# Reshaping a nanobody against a beta-barrel protein, swap by swap

The target is an outer membrane protein beta-barrel domain-containing protein from Flavobacteriaceae: MKSKLYWILILALALNLNAQESKFDIEANFPIAIGDNFLGDNHNGIIDLGINYRFLQKEILNLGVSANFGFFKNTKSGATDQNQLFDVKTIPIQPRLFAEFNIPNLEKLRPQVGIGYSILIFNADWADNRDDELPADIDDSEEGFNFNLGIAYDLSEKFFLQAQYDFVKIRVENGVPDISYNTNINILKFGIGYKL

The starting binder is a nanobody: QVQLQESGGGLVQAGGSLRLSCAASGRTDRLLAMAWFRQTPGKEREFVAAILLNPVSTLYADSVKGRLTISRGNAKNTVSLQMNVLKPDDTAVYYCAAYRYLRGDVFSYWGQGTQVTVSS

Backbone model:
Amino acid sequence: MKSKLYWILILALALNLNAQESKFDIEANFPIAIGDNFLGDNHNGIIDLGINYRFLQKEILNLGVSANFGFFKNTKSGATDQNQLFDVKTIPIQPRLFAEFNIPNLEKLRPQVGIGYSILIFNADWADNRDDELPADIDDSEEGFNFNLGIAYDLSEKFFLQAQYDFVKIRVENGVPDISYNTNINILKFGIGYKL
Amino acid sequence: QVQLQESGGGLVQAGGSLRLSCAASGRTDRLLAMAWFRQTPGKEREFVAAILLNPVSTLYADSVKGRLTISRGNAKNTVSLQMNVLKPDDTAVYYCAAYRYLRGDVFSYWGQGTQVTVSS
Repeated sequence: MKSKLYWILILALALNLNAQESKFDIEANFPIAIGDNFLGDNHNGIIDLGINYRFLQKEILNLGVSANFGFFKNTKSGATDQNQLFDVKTIPIQPRLFAEFNIPNLEKLRPQVGIGYSILIFNADWADNRDDELPADIDDSEEGFNFNLGIAYDLSEKFFLQAQYDFVKIRVENGVPDISYNTNINILKFGIGYKL
Repeated sequence: QVQLQESGGGLVQAGGSLRLSCAASGRTDRLLAMAWFRQTPGKEREFVAAILLNPVSTLYADSVKGRLTISRGNAKNTVSLQMNVLKPDDTAVYYCAAYRYLRGDVFSYWGQGTQVTVSS
């Protein structure tokens, strides 16, 4: 009881410190991997969560940093009964620096552009036919440059809709051929944000 | 690619034992696991046992649990299937499989199979 109250007080203090001119918002998106590439061909998007922080807010331009955390599940692993041994997931982590534009006479509409980095974490575990006594947790990762385009539409003072496009250029390793199928990833995101 | 060579099959009487071995060669980087499957003519291939290579972890079909043991072999990228108290129902072609993990995909590779025959 007392330790939980202590954490509540720490959280309350942190929220007061964030009540200044700087603005945070959070977002939840449905991510869709598209195009003829390894992610688009083999993965279904489940959810993408993000946080944004604007450190500079001017009449026509806002600057900020953001991070997004995605979750994709592979639905085409090997496409044989034997590959039912494994369940595979892809988790993008995407830190970005972004610019957001306030258009005169269109204040509800906020175009965005960003650059950053994407870290794709790949995880494999035993699938449904496994013995639950046997842990399996195999991790791997690849990473690369991230370019982002977006547009937000304010529904109210607190809520906005958005569409985002991420281009990721992966630096391939471990004998993977350096071709666009393996390096060029495209993700569409559609979601809702909440201004804190 | 990954090439697999099975060995150790043969004819044995019911209640007997056999030890199958499988060695993987070629592109063996990022091997995740190796497994044994078996197939009786006219039936679909069925799972027998699997082993993760690092860290070691095993999985068995219910029909073979307690009688068959999968383990890493002495040589690199080698697995063994110790088969005890064999029954005529264990008669099948036994296939070794290897699984290579890359970029959120698991690729499967298969051996030619080795015949196990358990006589009454």

The site centres on target strands that display Phe86, Val88, Ala124 and Trp126, with Leu85 on an adjoining loop. Beside this hydrophobic patch lie the acidic Asp139, Asp140 and Glu142, while Phe38, Val176 and several polar loop residues line the edges.

Each step alters the parent sequence, meaning the best design so far. All structures and effects on binding here are computed, reflecting a prediction model's judgement of the interface rather than any measurement. Residues are numbered sequentially along each chain, with no antibody numbering scheme, and CDR1 to CDR3 are the nanobody's binding loops.

## 1. Aspartate 29 to alanine

In CDR1, Asp29 only grazes the target's Asn174. With alanine in its place, predicted binding is essentially unchanged. Ala29 makes no consistent contact, which suggests that the carboxylate contributes little. The parent sequence stays as it is.

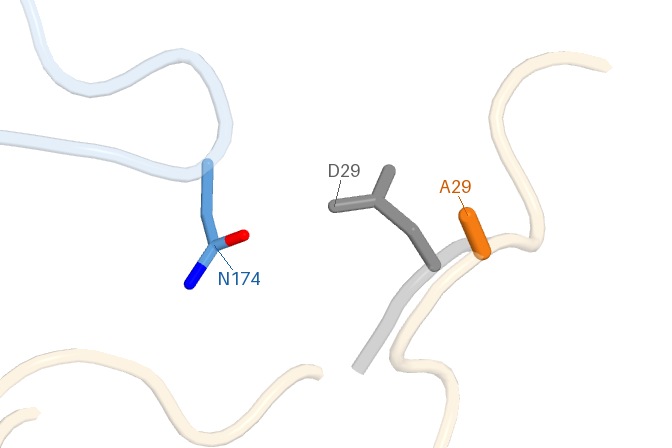
Aspartate 29 to alanine near the target's Asn174, with the old side chain in gray, the new one in orange and the target in blue. Each close-up shows one of several predicted models, with close polar atoms joined by dashes; some don't hold up in repeat predictions, and the text doesn't count them.

## 2. Leucine 59 to alanine

Leu59 in CDR2 rests against the target's Trp126 and Arg130. Trimming it to alanine is predicted to weaken binding, and the swap is dropped. The variant cannot be placed reliably on the target, but a methyl group is probably too short to cover the surface that leucine reaches.

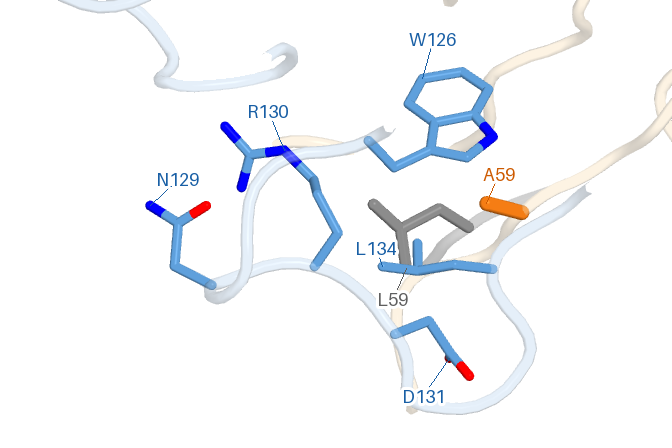
Leucine 59 to alanine, with target residues including Trp126, Arg130 and Leu134.

## 3. Alanine 33 to isoleucine and serine 108 to histidine

Ala33 in CDR1 sits against the target's Phe86, while Ser108 in CDR3 brushes its Thr80. Enlarging both gives a poorer predicted binder, so neither swap is kept. The modelled complex is too uncertain to read. Branched isoleucine may crowd Phe86, though its effect cannot be separated from the histidine's.

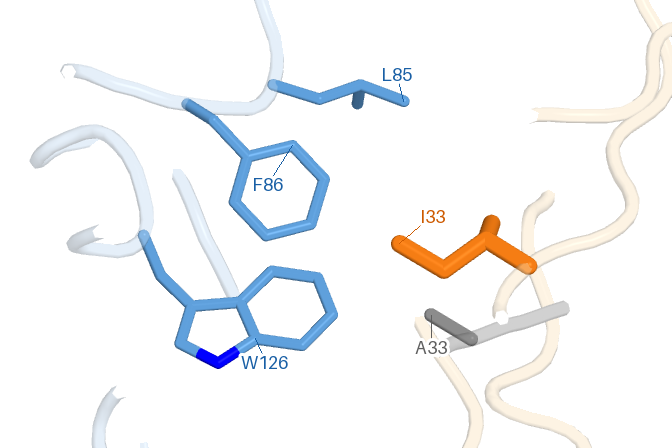
Alanine 33 to isoleucine beside the target's Leu85, Phe86 and Trp126.

## 4. Serine 57 to proline

Ser57 in CDR2 makes glancing contact with the target's Trp126, Leu134 and Pro135. The proline variant is expected to be a weaker binder and is set aside. No dependable binding geometry emerges. Proline restricts the backbone and removes its amide hydrogen, which could distort this stretch of CDR2.

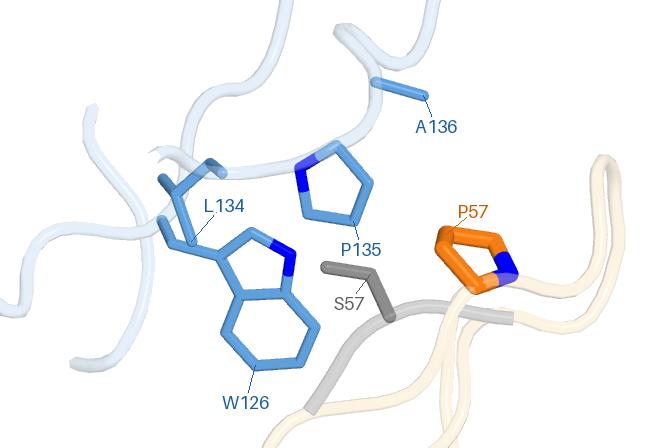
Serine 57 to proline near the target's Trp126, Leu134, Pro135 and Ala136.

## 5. Alanine 35 to lysine and tyrosine 99 to tryptophan

Ala35 in CDR1 just reaches the target's Leu85, and Tyr99 in CDR3 lies against both Leu85 and Phe86. Predicted binding is weaker with the pair, leaving the parent sequence in place. The new contacts are unresolved. A charge near this hydrophobic patch could be costly, as could a bulkier ring.

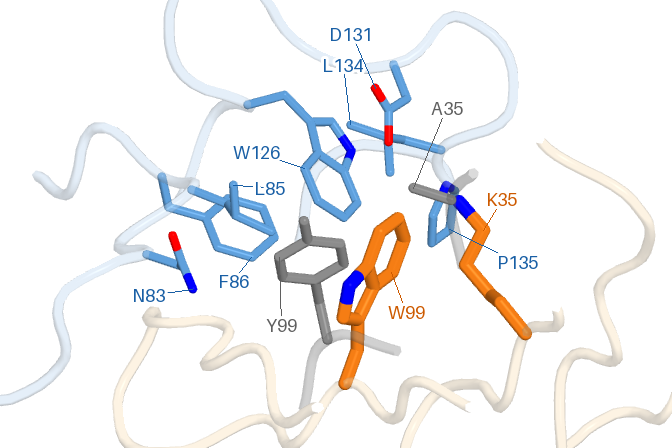
Alanine 35 to lysine and tyrosine 99 to tryptophan, with target residues including Leu85, Phe86 and Trp126.

## 6. Arginine 103 to leucine

Arg103 in CDR3 nestles among the target's Phe38, Glu142, Val176 and Asn182, forming a salt bridge to Glu142 and hydrogen bonds to Asn182. The swap to leucine is predicted to strengthen binding, and it enters the parent sequence.

Leu103 keeps the same neighbours without the polar bonds. Elsewhere, the binder's Asp105 gains a hydrogen bond to the target's Asn42, and its Tyr101 trades hydrogen bonds with the target backbone for contact with Asp140. Phe38 and Val176 plausibly suit a compact hydrophobic group, and arginine's bonds may not repay the cost of stripping water from its charge.

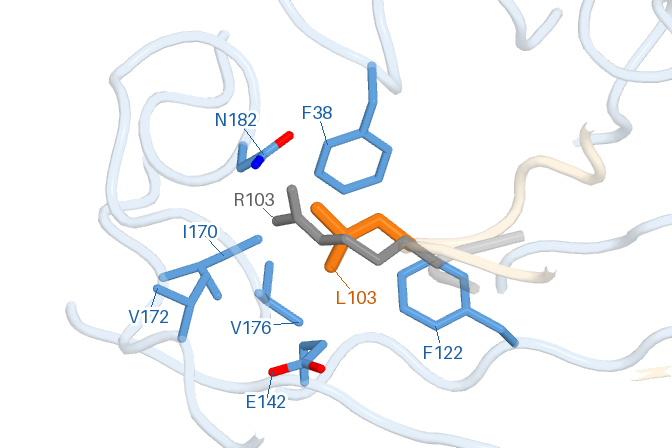
Arginine 103 to leucine among target residues including Phe38, Glu142, Val176 and Asn182.

## 7. Leucine 102 to isoleucine

Next door in CDR3, Leu102 leans on the target's Val176. Isoleucine leaves predicted binding about level, so leucine stays. Ile102 meets the same valine, suggesting that this hydrophobic contact is indifferent to where the side chain branches.

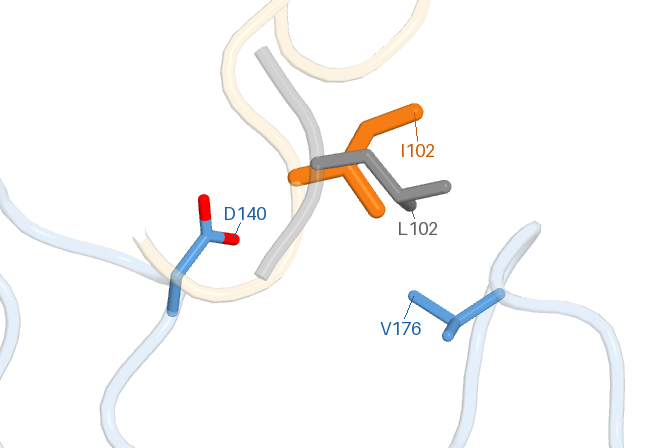
Leucine 102 to isoleucine near the target's Asp140 and Val176.

## 8. Leucine 52 to lysine

Leu52 in CDR2 touches the target's Phe86, Trp126, Ala136 and Ile138. With lysine here, the nanobody is expected to be a stronger binder, and the swap is carried forward.

Lys52 still lies along Trp126, but adds salt bridges to the target's Asp125 and Asp139 and a hydrogen bond to its Ala124 backbone. The binder's Ser57 also settles against Trp126 and hydrogen-bonds to it. Lysine seems to fit this boundary because its hydrocarbon stem can cover the ring while its charged tip reaches the acids.

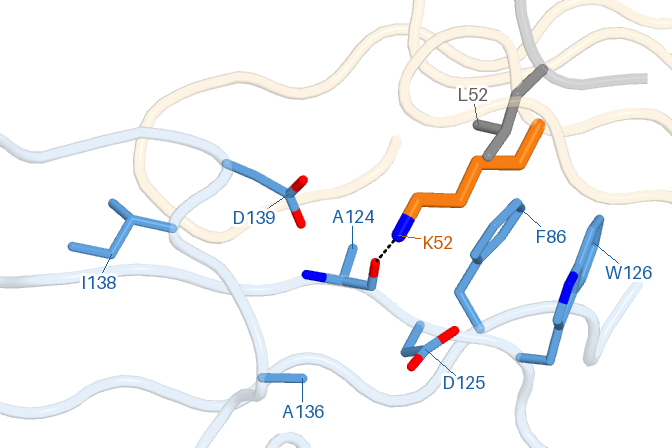
Leucine 52 to lysine, with target residues including Ala124, Asp125, Trp126 and Asp139.

## 9. Tyrosine 101 to leucine

Tyr101 in CDR3 spans the target's Val88, Phe122, Ala124, Asp139 and Asp140. The leucine variant is a better predicted binder and becomes the parent sequence.

Leu101 retains these partners except Phe122. The nanobody repositions, bringing its Arg30 snugly against the target's Asp140. The smaller side chain may let the surfaces sit together more comfortably, although the contacts alone do not establish why.

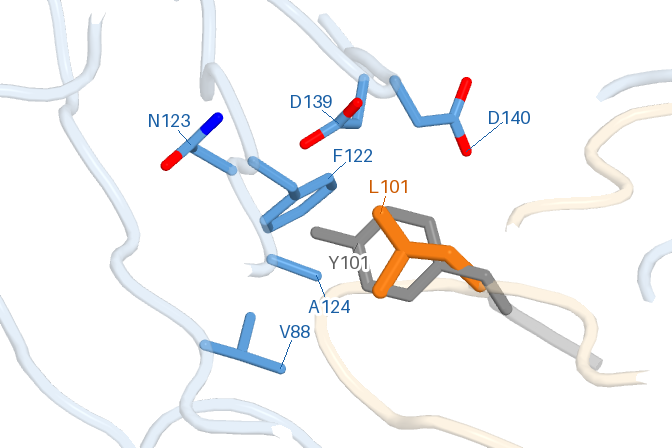
Tyrosine 101 to leucine, with target residues including Val88, Phe122, Ala124 and Asp140.

## 10. Alanine 35 to tryptophan and serine 57 to glycine

The binder's Ala35 now has no regular partner, while its Ser57 touches and hydrogen-bonds to the target's Trp126. Together these swaps are predicted to weaken binding sharply, and both are discarded.

Trp35 reaches Trp126, but Gly57 loses hold of it. The nanobody moves, separating its Leu32, Ala33 and Tyr99 from the target's Ala124, Phe86 and Leu85, respectively. The large indole may act as a wedge, and glycine may loosen CDR2; either could contribute.

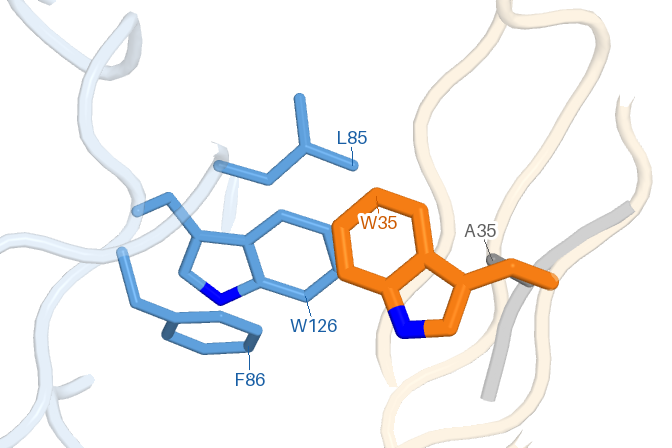
Alanine 35 to tryptophan beside the target's Leu85, Phe86 and Trp126.

## 11. Leucine 32 to arginine

Leu32 in CDR1 covers the target's Phe86 and Ala124. Arginine makes this a poorer predicted binder, so the parent sequence keeps leucine.

Arg32 instead meets the target's Ile138 and forms a salt bridge with its Asp140, while CDR3 gains hydrogen bonds to the target's Asn74. These additions apparently fail to offset the lost hydrophobic cover and the contacts given up by the binder's Arg27, Arg30 and Ser57.

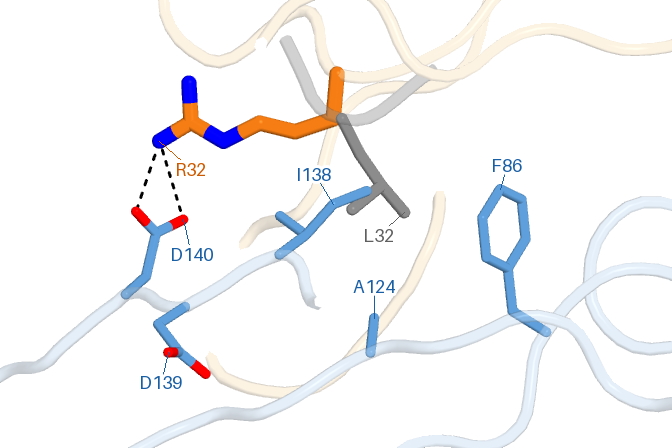
Leucine 32 to arginine, with target residues including Phe86, Ala124, Ile138 and Asp140.

## 12. Aspartate 29 to histidine

The binder's Asp29 still skims the target's Asn174. Histidine makes no clear difference to predicted binding and is not adopted. His29 touches Asn174 just as lightly. As with alanine, the position seems too peripheral for its chemistry to matter much.

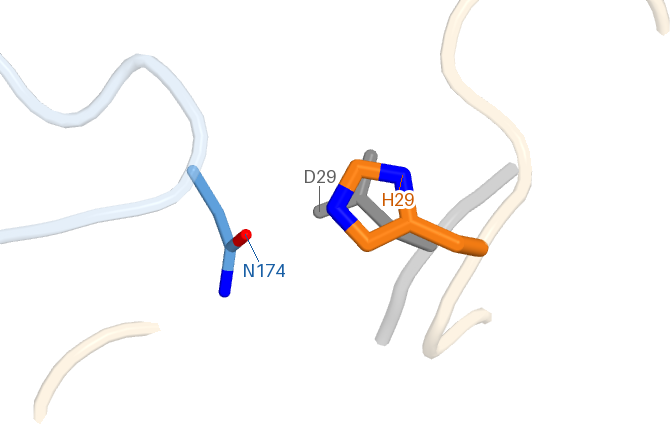
Aspartate 29 to histidine near the target's Asn174.

## 13. Tyrosine 99 to lysine

The binder's Tyr99 lays its ring against the target's Leu85 and Phe86. Predicted binding is much weaker with lysine, and tyrosine remains.

The variant has no trustworthy placement. Lysine probably lacks the broad face these hydrophobic residues favor, and brings a charge they cannot neutralize. Aromatic character alone may not suffice either, though the tryptophan in step 5 comes with a second swap.

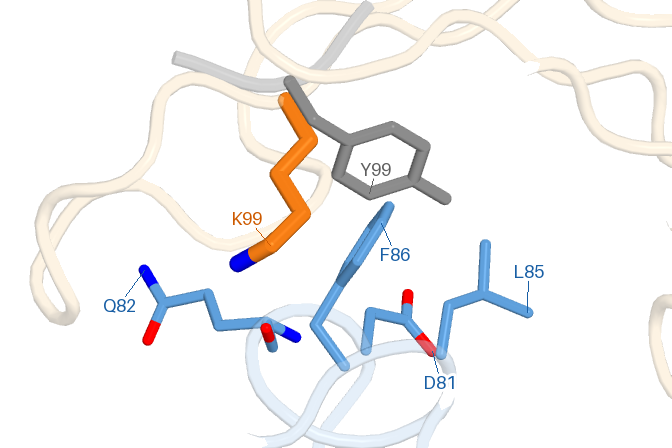
Tyrosine 99 to lysine, overlaid on the earlier design's pose, with the target's Asp81, Gln82, Leu85 and Phe86.

## 14. Alanine 35 to tyrosine and valine 106 to alanine

The binder's Ala35 makes no lasting contact, whereas Val106 in CDR3 presses on the target's Phe86. This variant is expected to be a far weaker binder and goes no further.

Its orientation on the target is uncertain. Tyrosine could crowd the interface, and alanine could leave Phe86 partly uncovered. Each enlargement of Ala35 has accompanied weaker predicted binding, but always alongside another swap.

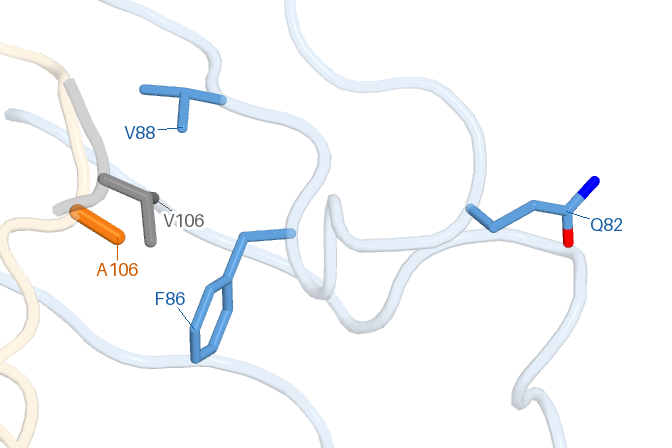
Valine 106 to alanine near the target's Gln82, Phe86 and Val88.

## 15. Lysine 52 to tyrosine

The binder's Lys52 lies along the target's Trp126, hydrogen-bonds to its Ala124 backbone and pairs with its Asp139. Tyrosine is predicted to weaken binding greatly, so lysine stays.

Tyr52 contacts the target's Phe86, Trp126 and Ala136, much like the original leucine, and lysine's polar bonds disappear. The nanobody also shifts, pulling its Ala33 off Phe86. Taken with step 8, this suggests that the position benefits from a positive tip as well as hydrophobic contact.

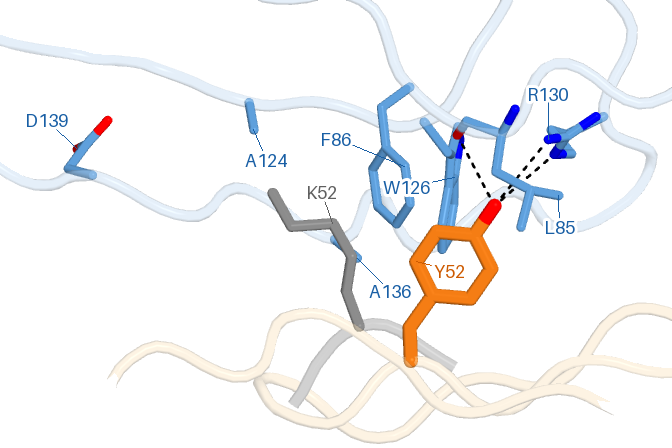
Lysine 52 to tyrosine, with target residues including Phe86, Trp126, Ala136 and Asp139.

## 16. Serine 57 to glutamine and serine 108 to tyrosine

The binder's Ser57 touches and hydrogen-bonds to the target's Trp126, while its Ser108 scarcely reaches the target's Gln82. Predicted binding is stronger with both swaps, and they join the parent sequence.

Gln57 makes only faint contact, but Tyr108 lies against the target's Asp81 and Asn83 and hydrogen-bonds to Asp81. The binder's framework residue Phe37 also comes to rest on the target's Asn83 and Leu85. A fuller hold on this loop is a plausible explanation, although neither swap is tested alone.

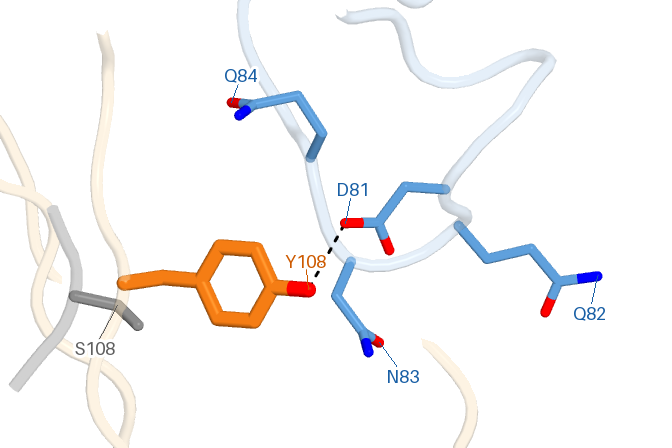
Serine 108 to tyrosine beside the target's Asp81, Gln82, Asn83 and Gln84.

## The resulting design

The best design comes from step 16 and carries Lys52, Gln57, Leu101, Leu103 and Tyr108. It is expected to be a far stronger binder than the starting nanobody, and its interface is modelled with confidence.

Its sequence is: QVQLQESGGGLVQAGGSLRLSCAASGRTDRLLAMAWFRQTPGKEREFVAAIKLNPVQTLYADSVKGRLTISRGNAKNTVSLQMNVLKPDDTAVYYCAAYRLLLGDVFYYWGQGTQVTVSS

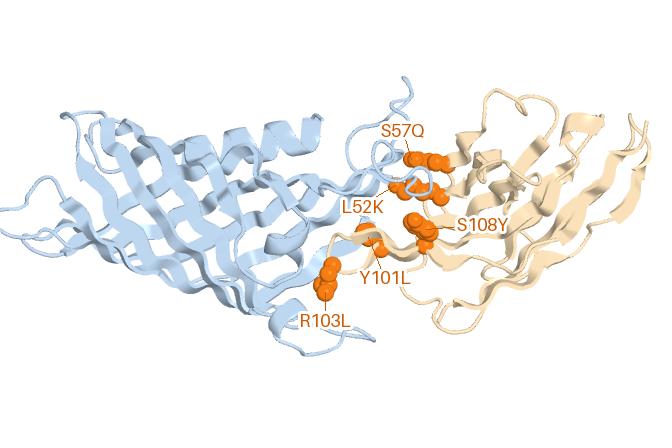
The whole final complex, with the target in pale blue, the binder in pale orange and the side chains that differ from the start as orange spheres.

## What this target wants from a binder

The predictions favor hydrophobic cover over the target's Leu85, Phe86 and Trp126. The binder supplies it through Leu32, Leu59 and the ring of Tyr99, supported by Ala33, Ala50, Val106 and the framework's Phe37 and Phe47. In CDR3, they favor medium-sized aliphatic side chains at positions 101 to 103, facing the target's Val88, Val176 and Phe38.

Charge is favored where it reaches a partner while preserving that cover. The binder's Lys52 is the clearest case, spanning the target's Trp126 and Asp139, and its Arg30 pairs with the target's Asp140 and Glu142. Tyrosine at binder position 108, against the target's Asp81 loop, is favored in combination with glutamine at 57. Binder position 29 appears tolerant.

In the binder, the predictions argue against positive charge at 32 or 99, shortening Leu59, proline at 57 and tyrosine at 52. More tentatively, since the evidence comes from paired swaps, they favor keeping Ala33 and Ala35 small and Val106 intact.